The starting design was a nanobody set against a mostly helical face of a HEPN domain-containing protein from Bacteroidia.

Target sequence: MKQTTKDWLTAAEDDLLAAKKLAGEDRLTNVAAFHCQQCLEKCFKAVIEEQGKPSIKSHDLLRLQLNANIQLKEPETILLGIINEVYIDTRYPGDLGLLPHGKPTRSEIEAFILFCDTIFTHLMEQLTTE

Starting nanobody: QVQLQESGGGLVQPGGSLRLSCAASGFTIDDYLMGWFRQAPGKEREFVAASIPSMGLTNYADSVKGRFTISTDNAKNTVYLQMNSLNSGDTAVYYCAAWDLPGVIRGVINVYEYWGQGTQVTVSS

Backbone model:
Amino acid sequence: MKQTTKDWLTAAEDDLLAAKKLAGEDRLTNVAAFHCQQCLEKCFKAVIEEQGKPSIKSHDLLRLQLNANIQLKEPETILLGIINEVYIDTRYPGDLGLLPHGKPTRSEIEAFILFCDTIFTHLMEQLTTE
Amino acid sequence: QVQLQESGGGLVQPGGSLRLSCAASGFTIDDYLMGWFRQAPGKEREFVAASIPSMGLTNYADSVKGRFTISTDNAKNTVYLQMNSLNSGDTAVYYCAAWDLPGVIRGVINVYEYWGQGTQVTVSS
């Protein structure tokens, strides 16, 4: 595994840790959601980097997944899309119409963090055992 | 006996509206990731919309965003798809699907997955 790939994965893990630290703070659930998306984005960029492909400038998780040729089960891709939409909503505080509570709830963030941990672990195993 | 039963399809003029229903039995939609998919003749099945009923979270394919609305009635254990401003590109068989949400989140190998039989939507002038 290339050093630049390892650097992306370390950055992804830092975002996951940040989201975990923020999960108990009702006021900061938007910031936790941001870090969940950043974790997944950096995981996918790590895979693109290991493939020797040019980096792409995107925050769209579904576009990054496709570019990395990452195979996810259909419900995982759907959940990825939901996280992507929550991220967009949390960057623009005046546009809260897509979130039923104005911010993600703590239980929603806990679910996103667990999913991020699942994806991070899966990709780490793929990149280190093959 | 898990079942998903779609209804509400039919023939509609361009610019028209339809509301699809997906009644679930044998499980509670609260514990599931619910989705709508469609397949036009000669094309691959494509994602339309998804909901996590327990969280009130949704997502839509770009091609339907702003025109379609997914919703749920937990008391009736039913998921809906309100389709507005229909055009010929929306002609397809529409399928309801369900996945066990905790299993998806944890990445379990055998996530419970259910599909309905489909309902035909035809948009023609």
């Amino acid at each position: 595994m290339k050093q630049t790939t390892k650097d992306w994965l370390t950055a992804a893990e830092d975002d996951l840790l940040a989201a975990k630290k923020l999960a108990g703070e009702d006021r900061l659930t938007n910031v936790a959601a941001f870090h969940c998306q950043q974790c997944l984005e950096k995981c996918f960029k790590a895979v693109i980097e290991e493939q020797g492909k040019p980096s792409i400038k995107s925050h769209d998780l579904l576009r990054l997944q496709l570019n990395a040729n990452i195979q996810l089960k259909e419900p995982e891709t759907i959940l990825l899309g939901i996280i992507n939409e929550v991220y967009i909503d949390t960057r623009y505080p005046g546009d809260l119409g897509l979130l039923p509570h104005g911010k993600p709830t703590r239980s929603e963030i806990e679910a996103f963090i667990l999913f991020c941990d699942t994806i991070f672990t899966h990709l780490m195993e793929q990149l280190t055992t093959e | 006996q898990v079942q998903l039963q779609e209804s509400g399809g039919g023939l509609v003029q361009p610019g028209g509206s339809l509301r699809l229903s997906c009644a679930a039995s044998g499980f509670t939609i609260d514990d599931y990731l619910m989705g709508w998919f469609r397949q036009a003749p000669g094309k691959e099945r494509e994602f339309v919309a998804a909901s996590i009923p327990s969280m009130g979270l949704t997502n839509y394919a770009d091609s339907v965003k702003g025109r379609f609305t997914i919703s749920t009635d937990n008391a009736k254990n039913t998921v809906y798809l309100q389709m507005n401003s229909l055009n010929s590109g929306d002609t397809a068989v529409y399928y309801c699907a369900a996945w066990d949400l905790p299993g998806v989140i944890r990445g379990v190998i055998n996530v419970y997955e259910y599909w309905g039989q489909g309902t035909q939507v035809t948009v023609s002038s």

Numbering is sequential along each chain, rather than by an antibody scheme. The nanobody's Leu33, Trp99, CDR2 and framework covered the target helix bearing Pro75, Ile78 and Ile82, flanked by salt bridges from framework Arg45 and Lys65 to target Glu74 and Glu85. CDR3 reached target Lys73 and the helix bearing Leu114 and Thr118. All structures and binding effects here are computed predictions and may be mistaken.

Each mutant was built from, and compared with, the best design so far, called the current lead. Mutated residues are always the nanobody's, and their contact partners the target's.

## Mutant 1

Ile52, resting on target Ile82, went to Arg; Thr58, grazing Ile82, to Ser; and Trp99, covering Glu74, Pro75 and Ile78, to Asn. The mutant ranked far worse, with no reliable pose. Polar replacements probably suited this largely hydrophobic patch poorly.

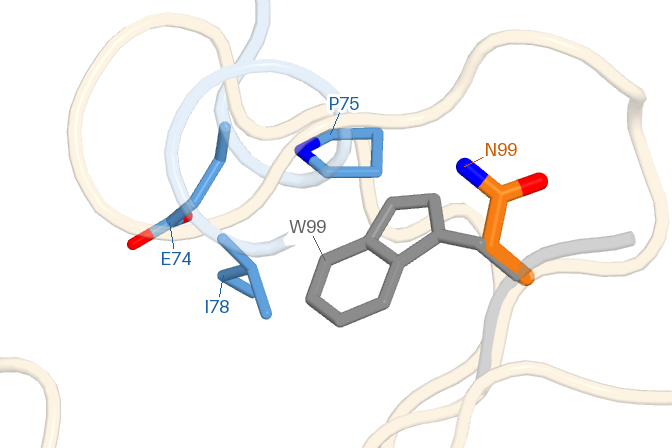
Trp99 to Asn on the earlier pose near Glu74, Pro75 and Ile78, with the old side chain gray, the new orange and target residues blue. In every panel, a dashed line is a polar contact in that particular model; only those that persist from model to model count as bonds in the text.

## Mutant 2

The mutations were Leu33 to Glu, Leu57 to His and Trp99 to Tyr. Leu33 and Trp99 had shared target Pro75 and Ile78, while Leu57 met Ile82, Val86 and Phe112. Predicted binding diminished sharply, and no dependable pose emerged. Burying a carboxylate at position 33 may have been especially costly.

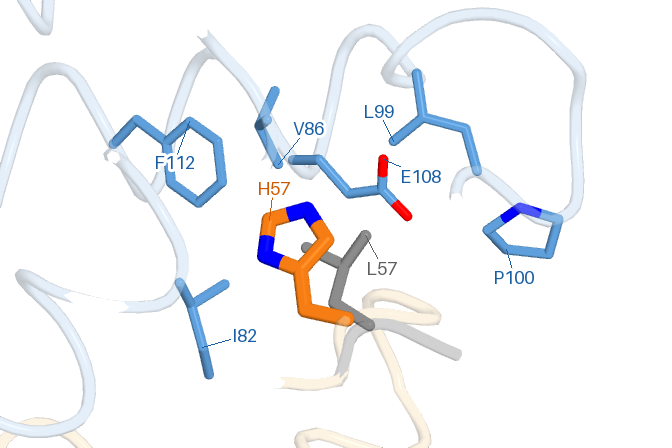
Leu57 to His on the earlier pose, near target Ile82, Val86 and Phe112.

## Mutant 3

Met55 to Phe altered a contact with target Glu108, and Val108 to Phe a residue whose backbone hydrogen-bonded to Lys73. The pair was predicted to boost binding and became the current lead. Phe55 added target Ala111, while Phe108 lay against Leu72, Thr118, Ile119 and His122, its backbone now bonding to Glu76. The extra buried surface plausibly outweighed the loss of Arg45's salt bridge.

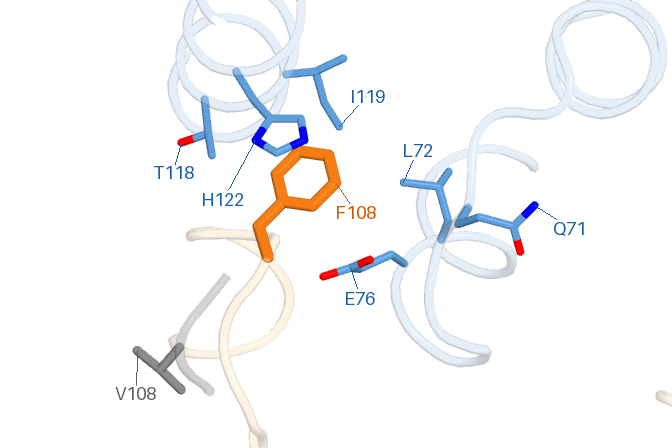
Val108 to Phe, with the old binder on the new pose, near target Leu72, Thr118, Ile119 and His122.

## Mutant 4

Both new rings gained a hydroxyl: Phe55 to Tyr beside target Glu108 and Ala111, and Phe108 to Tyr among Leu72, Thr118, Ile119 and His122. This was a much poorer predicted binder. Tyr55 kept its partners and added Ser107, but Tyr108 held only a backbone bond to Lys73. Nearby CDR3 hydrogen bonds vanished too, suggesting a shifted loop.

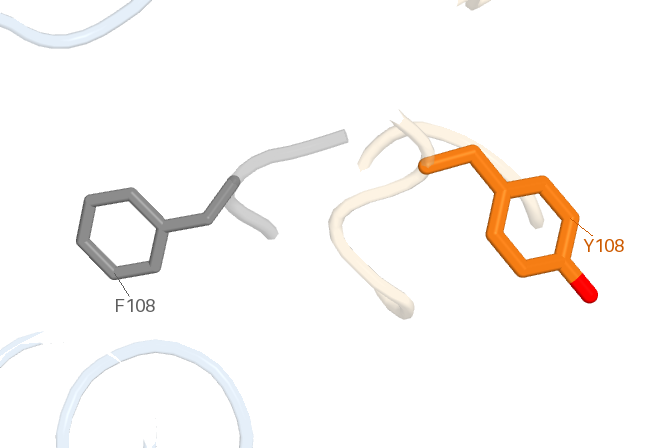
Phe108 to Tyr, with the old binder on the new pose and no target residue close enough to draw.

## Mutant 5

Ile105, against target Ala111 and Leu114, went to Leu; Arg106, backbone-bonded to Thr118, to Thr; Phe108, in the patch around Ile119, to Ile; and Tyr112, without a steady partner, to Lys. The mutant ranked better and took over as lead. Leu105 kept the packing and gained a backbone bond to Thr118, Thr106 met Leu114, and Arg45's salt bridge returned. Ile108 made only a backbone bond to Lys73, so the aromatic packing there was apparently dispensable.

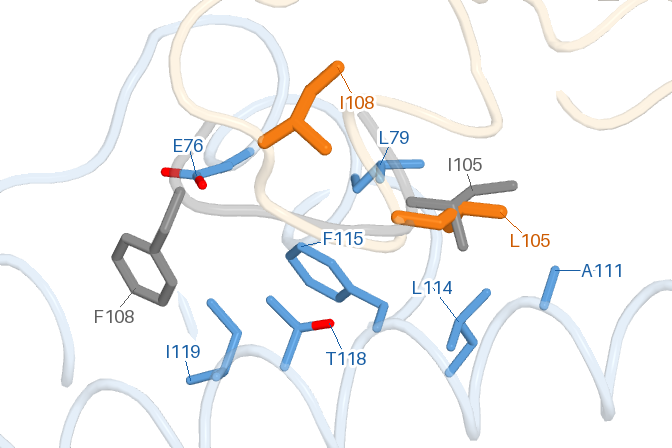
Ile105 to Leu and Phe108 to Ile, near target Ala111, Leu114, Thr118 and Ile119.

## Mutant 6

Leu33 to Met, Phe55 to Arg and Thr106 to Tyr changed the contacts with target Pro75 and Ile78, with Ser107, Glu108 and Ala111, and with Leu114, respectively. Together they were expected to hurt badly, and the pose became uncertain. Any attraction between Arg55 and target Glu108 evidently could not rescue the combination.

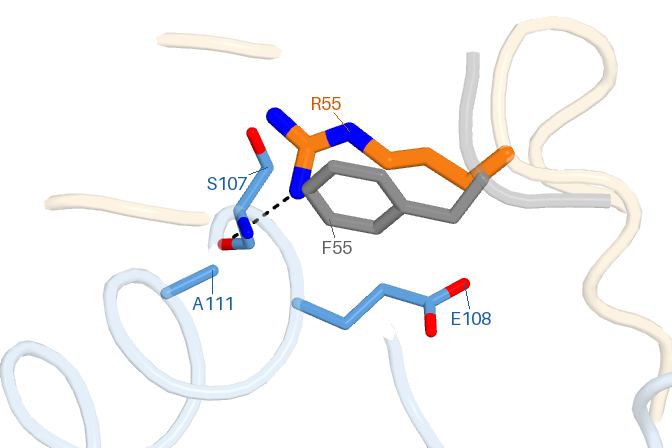
Phe55 to Arg, near target Ser107, Glu108 and Ala111.

## Mutant 7

Phe55, over target Ser107, Glu108 and Ala111, went to Lys; Leu57, on Ile82, Glu108 and Phe112, to Ile; and Leu105, on Ala111, Leu114 and Thr118, to Ile. Binding was predicted to be far weaker, without a credible pose. Losing the ring at 55 or moving the leucines' branch points may have spoiled the fit.

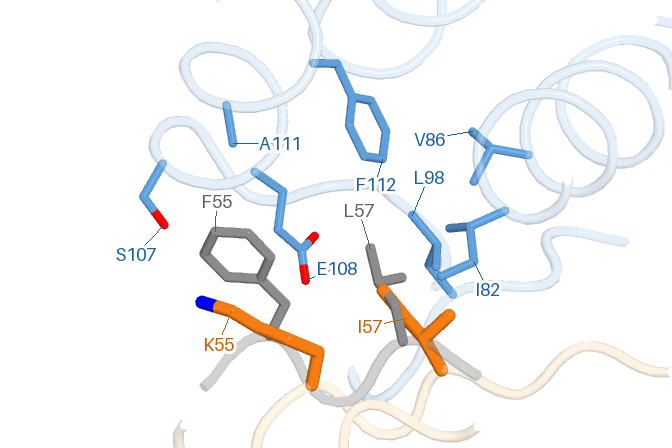
Leu57 to Ile and Phe55 to Lys, near target Ile82, Glu108, Ala111 and Phe112.

## Mutant 8

Leu105 to Ile, at the same site, was paired with Gly107 to Ala, which had only brushed target Thr118. The result ranked much worse. Ile105 still met Ala111 and Leu114 but lacked the backbone bond to Thr118, against which Ala107 now rested. That bond may matter, although earlier leads tolerated Ile105.

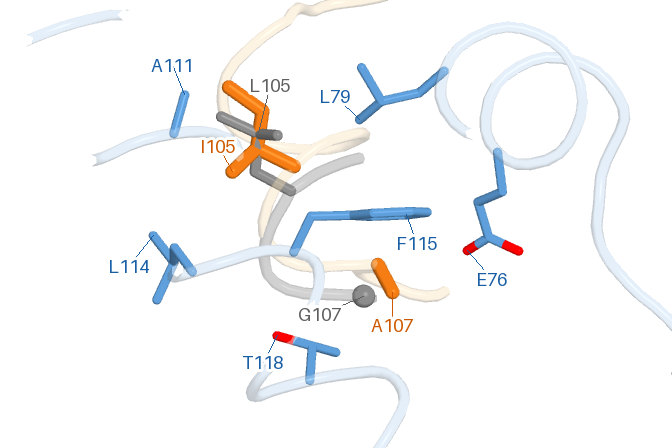
Leu105 to Ile and Gly107 to Ala, near target Ala111, Leu114 and Thr118.

## Mutant 9

Pro102, with no steady contact, went to Glu; Gly107, skimming target Thr118, to Ser; and Ile109, backbone-bonded to Lys73, to Leu. Predicted to bind more tightly, this became the current lead. Leu109 lay on Leu72 and Lys73 and bonded through its backbone to Glu76, while Glu102 and Ser107 touched little or nothing. Nanobody Leu33, Ala50 and Ile108 gained target Leu79, Ile78 and Thr118, respectively, suggesting snugger seating overall.

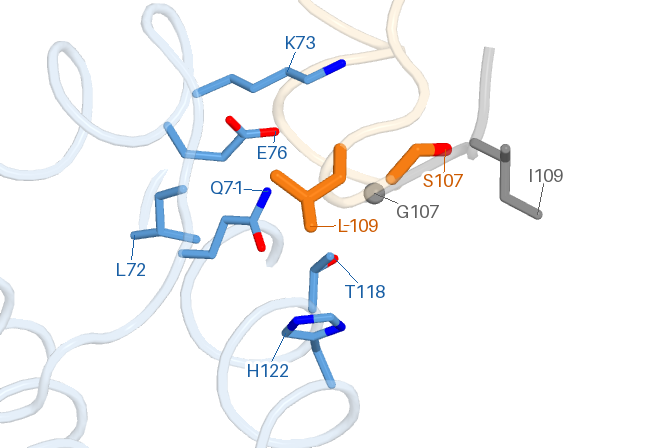
Ile109 to Leu and Gly107 to Ser, with the old binder on the new pose, near target Leu72, Lys73, Glu76 and Thr118.

## Mutant 10

Leu57 to Asn, Trp99 to Phe and Leu109 to Arg replaced residues touching target Ile82, Glu108 and Phe112; Glu74 and Pro75; and Leu72, Lys73 and Glu76, respectively. The set was predicted to diminish binding. Asn57 hydrogen-bonded to Glu108 but left Phe112, Phe99 lost Glu74, and Arg109 found no steady partner. The new bond probably could not repay these losses.

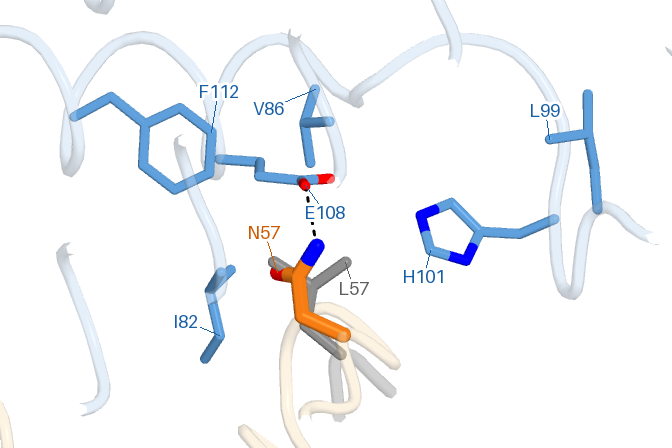
Leu57 to Asn, near target Ile82, Glu108 and Phe112.

## Mutant 11

Phe55 to Tyr, beside target Ser107, Glu108 and Ala111, came with Leu105 to Glu, beside Ala111, Leu114 and Thr118. The mutant was a far poorer predicted binder and had no trustworthy pose. A carboxylate against nonpolar Ala111 and Leu114 would shed water with little in return.

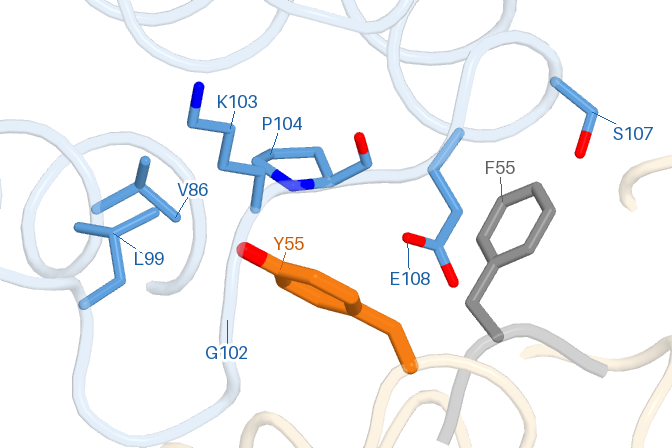
Phe55 to Tyr, near target Val86, Ser107 and Glu108.

## Mutant 12

Ser54, lacking a steady contact, went to Lys; Leu109, on target Leu72, Lys73 and Glu76, to Gly; and Val111, grazing Glu76, to Ala. These mutations were expected to help and were carried forward. Gly109 kept only the backbone bond to Glu76, and Lys54 and Ala111 had no lasting partners. The contacts do not explain the gain, but the side chain at 109 seemed expendable.

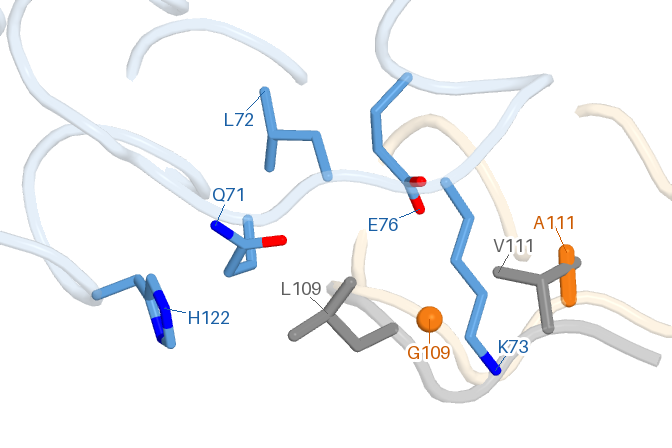
Leu109 to Gly and Val111 to Ala, near target Leu72, Lys73 and Glu76.

## Mutant 13

Phe55 to Tyr and Leu105 to Lys, whose old side chains shared target Ala111, accompanied Thr58 to Ala at the edge of Ile82. This combination ranked far worse. Tyr55 and Lys105 preserved the old contacts, though nanobody Leu33 lost target Leu79. Burying a charge or hydroxyl may have carried a cost that similar contacts concealed.

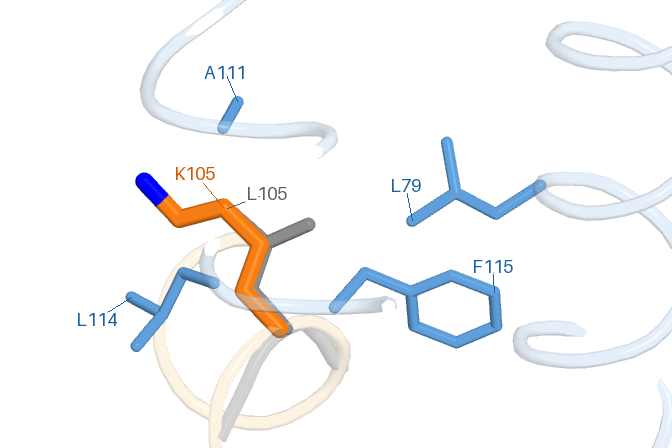
Leu105 to Lys, near target Leu79, Ala111, Leu114 and Phe115.

## Mutant 14

Leu57, on target Ile82, Glu108 and Phe112, went to Phe; Thr58, brushing Ile82, to Ile; Ile108, on Thr118, Ile119 and His122, to Glu; and Gly109, bonded to Glu76, to Asp. The mutant was predicted to bind more weakly. Positions 57 and 58 kept their contacts, while the new Glu108 and Asp109 turned to target Lys73, through a backbone bond and a salt bridge. Lost packing, including on target Leu79, probably outweighed them.

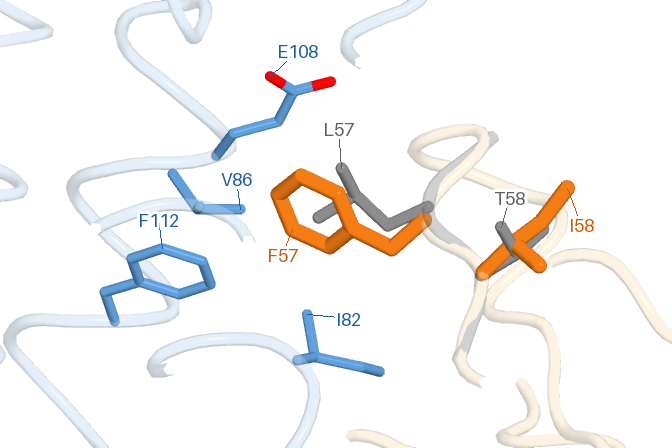
Leu57 to Phe and Thr58 to Ile, near target Ile82, Val86 and Phe112.

## Mutant 15

Leu33, on target Pro75, Ile78 and Leu79, went to Trp; Ile52, on Ile82, to Met; and Leu105, on Ala111, Leu114 and Thr118, to Tyr. Predicted binding fell steeply. Tyr105 reached Leu79 and Phe115 and hydrogen-bonded to Ala111's backbone, but Trp33 lost Leu79, and both Met52 and Leu57 left Ile82. The added bulk seems to have displaced CDR2.

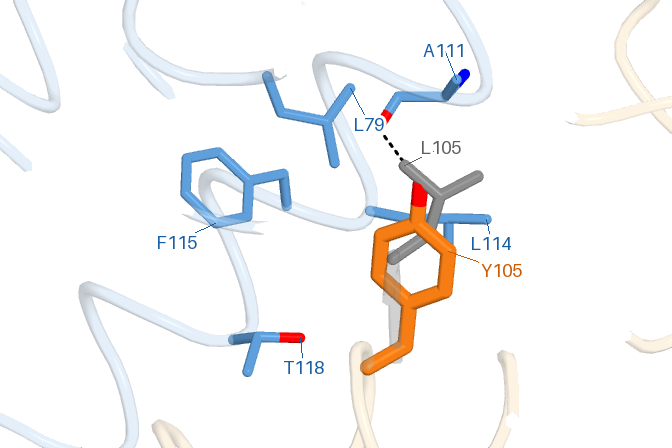
Leu105 to Tyr, near target Leu79, Ala111, Leu114 and Phe115.

## Mutant 16

Ile52 to Val and Leu57 to Phe, both on target Ile82, joined Phe55 to Tyr and Leu105 to Arg, both on Ala111. The mutant ranked much worse. Tyr55 and Phe57 held their contacts, but Val52 scarcely reached Ile82 and Arg105 lost Leu114. Thinner hydrophobic cover was a likely cause.

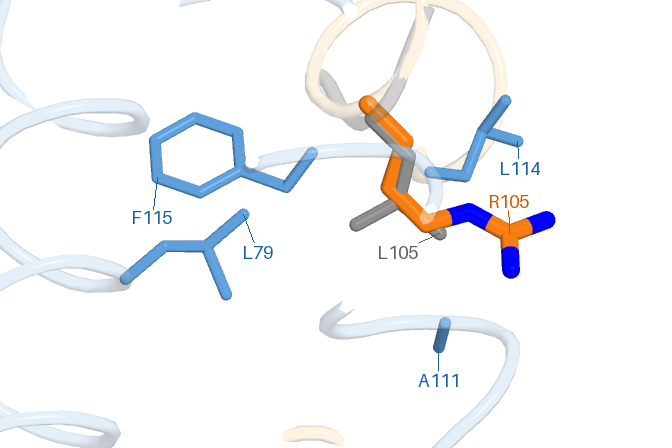
Leu105 to Arg, near target Leu79, Ala111, Leu114 and Phe115.

## What the target asks of a binder

Mutant 12, carrying forward changes from mutants 3, 5 and 9, was the best overall. It had a confident modelled interface and ranked far better than the start.

Final nanobody: QVQLQESGGGLVQPGGSLRLSCAASGFTIDDYLMGWFRQAPGKEREFVAASIPKFGLTNYADSVKGRFTISTDNAKNTVYLQMNSLNSGDTAVYYCAAWDLEGVLTSIGNAKEYWGQGTQVTVSS

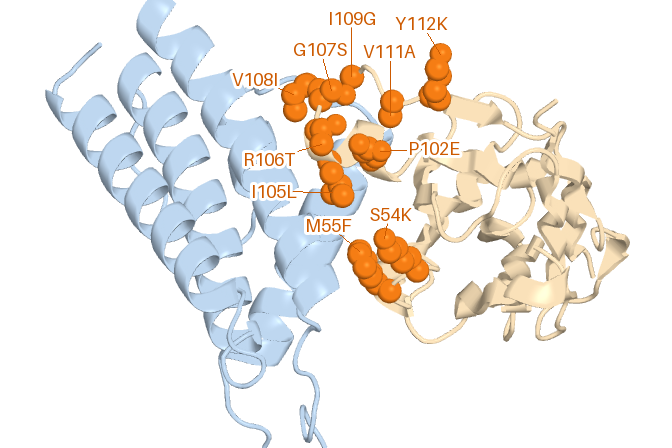
The final complex, with the target pale blue, the nanobody pale orange and side chains differing from the start as orange spheres.

The predictions favor hydrophobic cover across both target helices. Nanobody Leu33, Phe47, Ala50, Trp99 and Val104 covered the stretch from target Glu74 to Leu79, with Ile52 and Leu57 on Ile82. On the other helix, the preferred fit put Phe55 and Leu105 by target Ala111, and nonpolar Ile108 against Thr118, Ile119 and His122. Backbone bonds from position 105 to target Thr118 and from 109 to Glu76 held CDR3, with glycine sufficient at 109. Charge was accommodated at the framework salt bridges to target Glu74 and Glu85, and at noncontacting nanobody positions 54, 102 and 112.

The predictions disfavor charged or bulky residues at nanobody positions 33 and 105, Tyr or positive charge at 55, smaller residues at 99, and trading hydrophobic packing for polar contacts. Because mutations always came in groups, these preferences are inferred from combinations rather than established for single residues.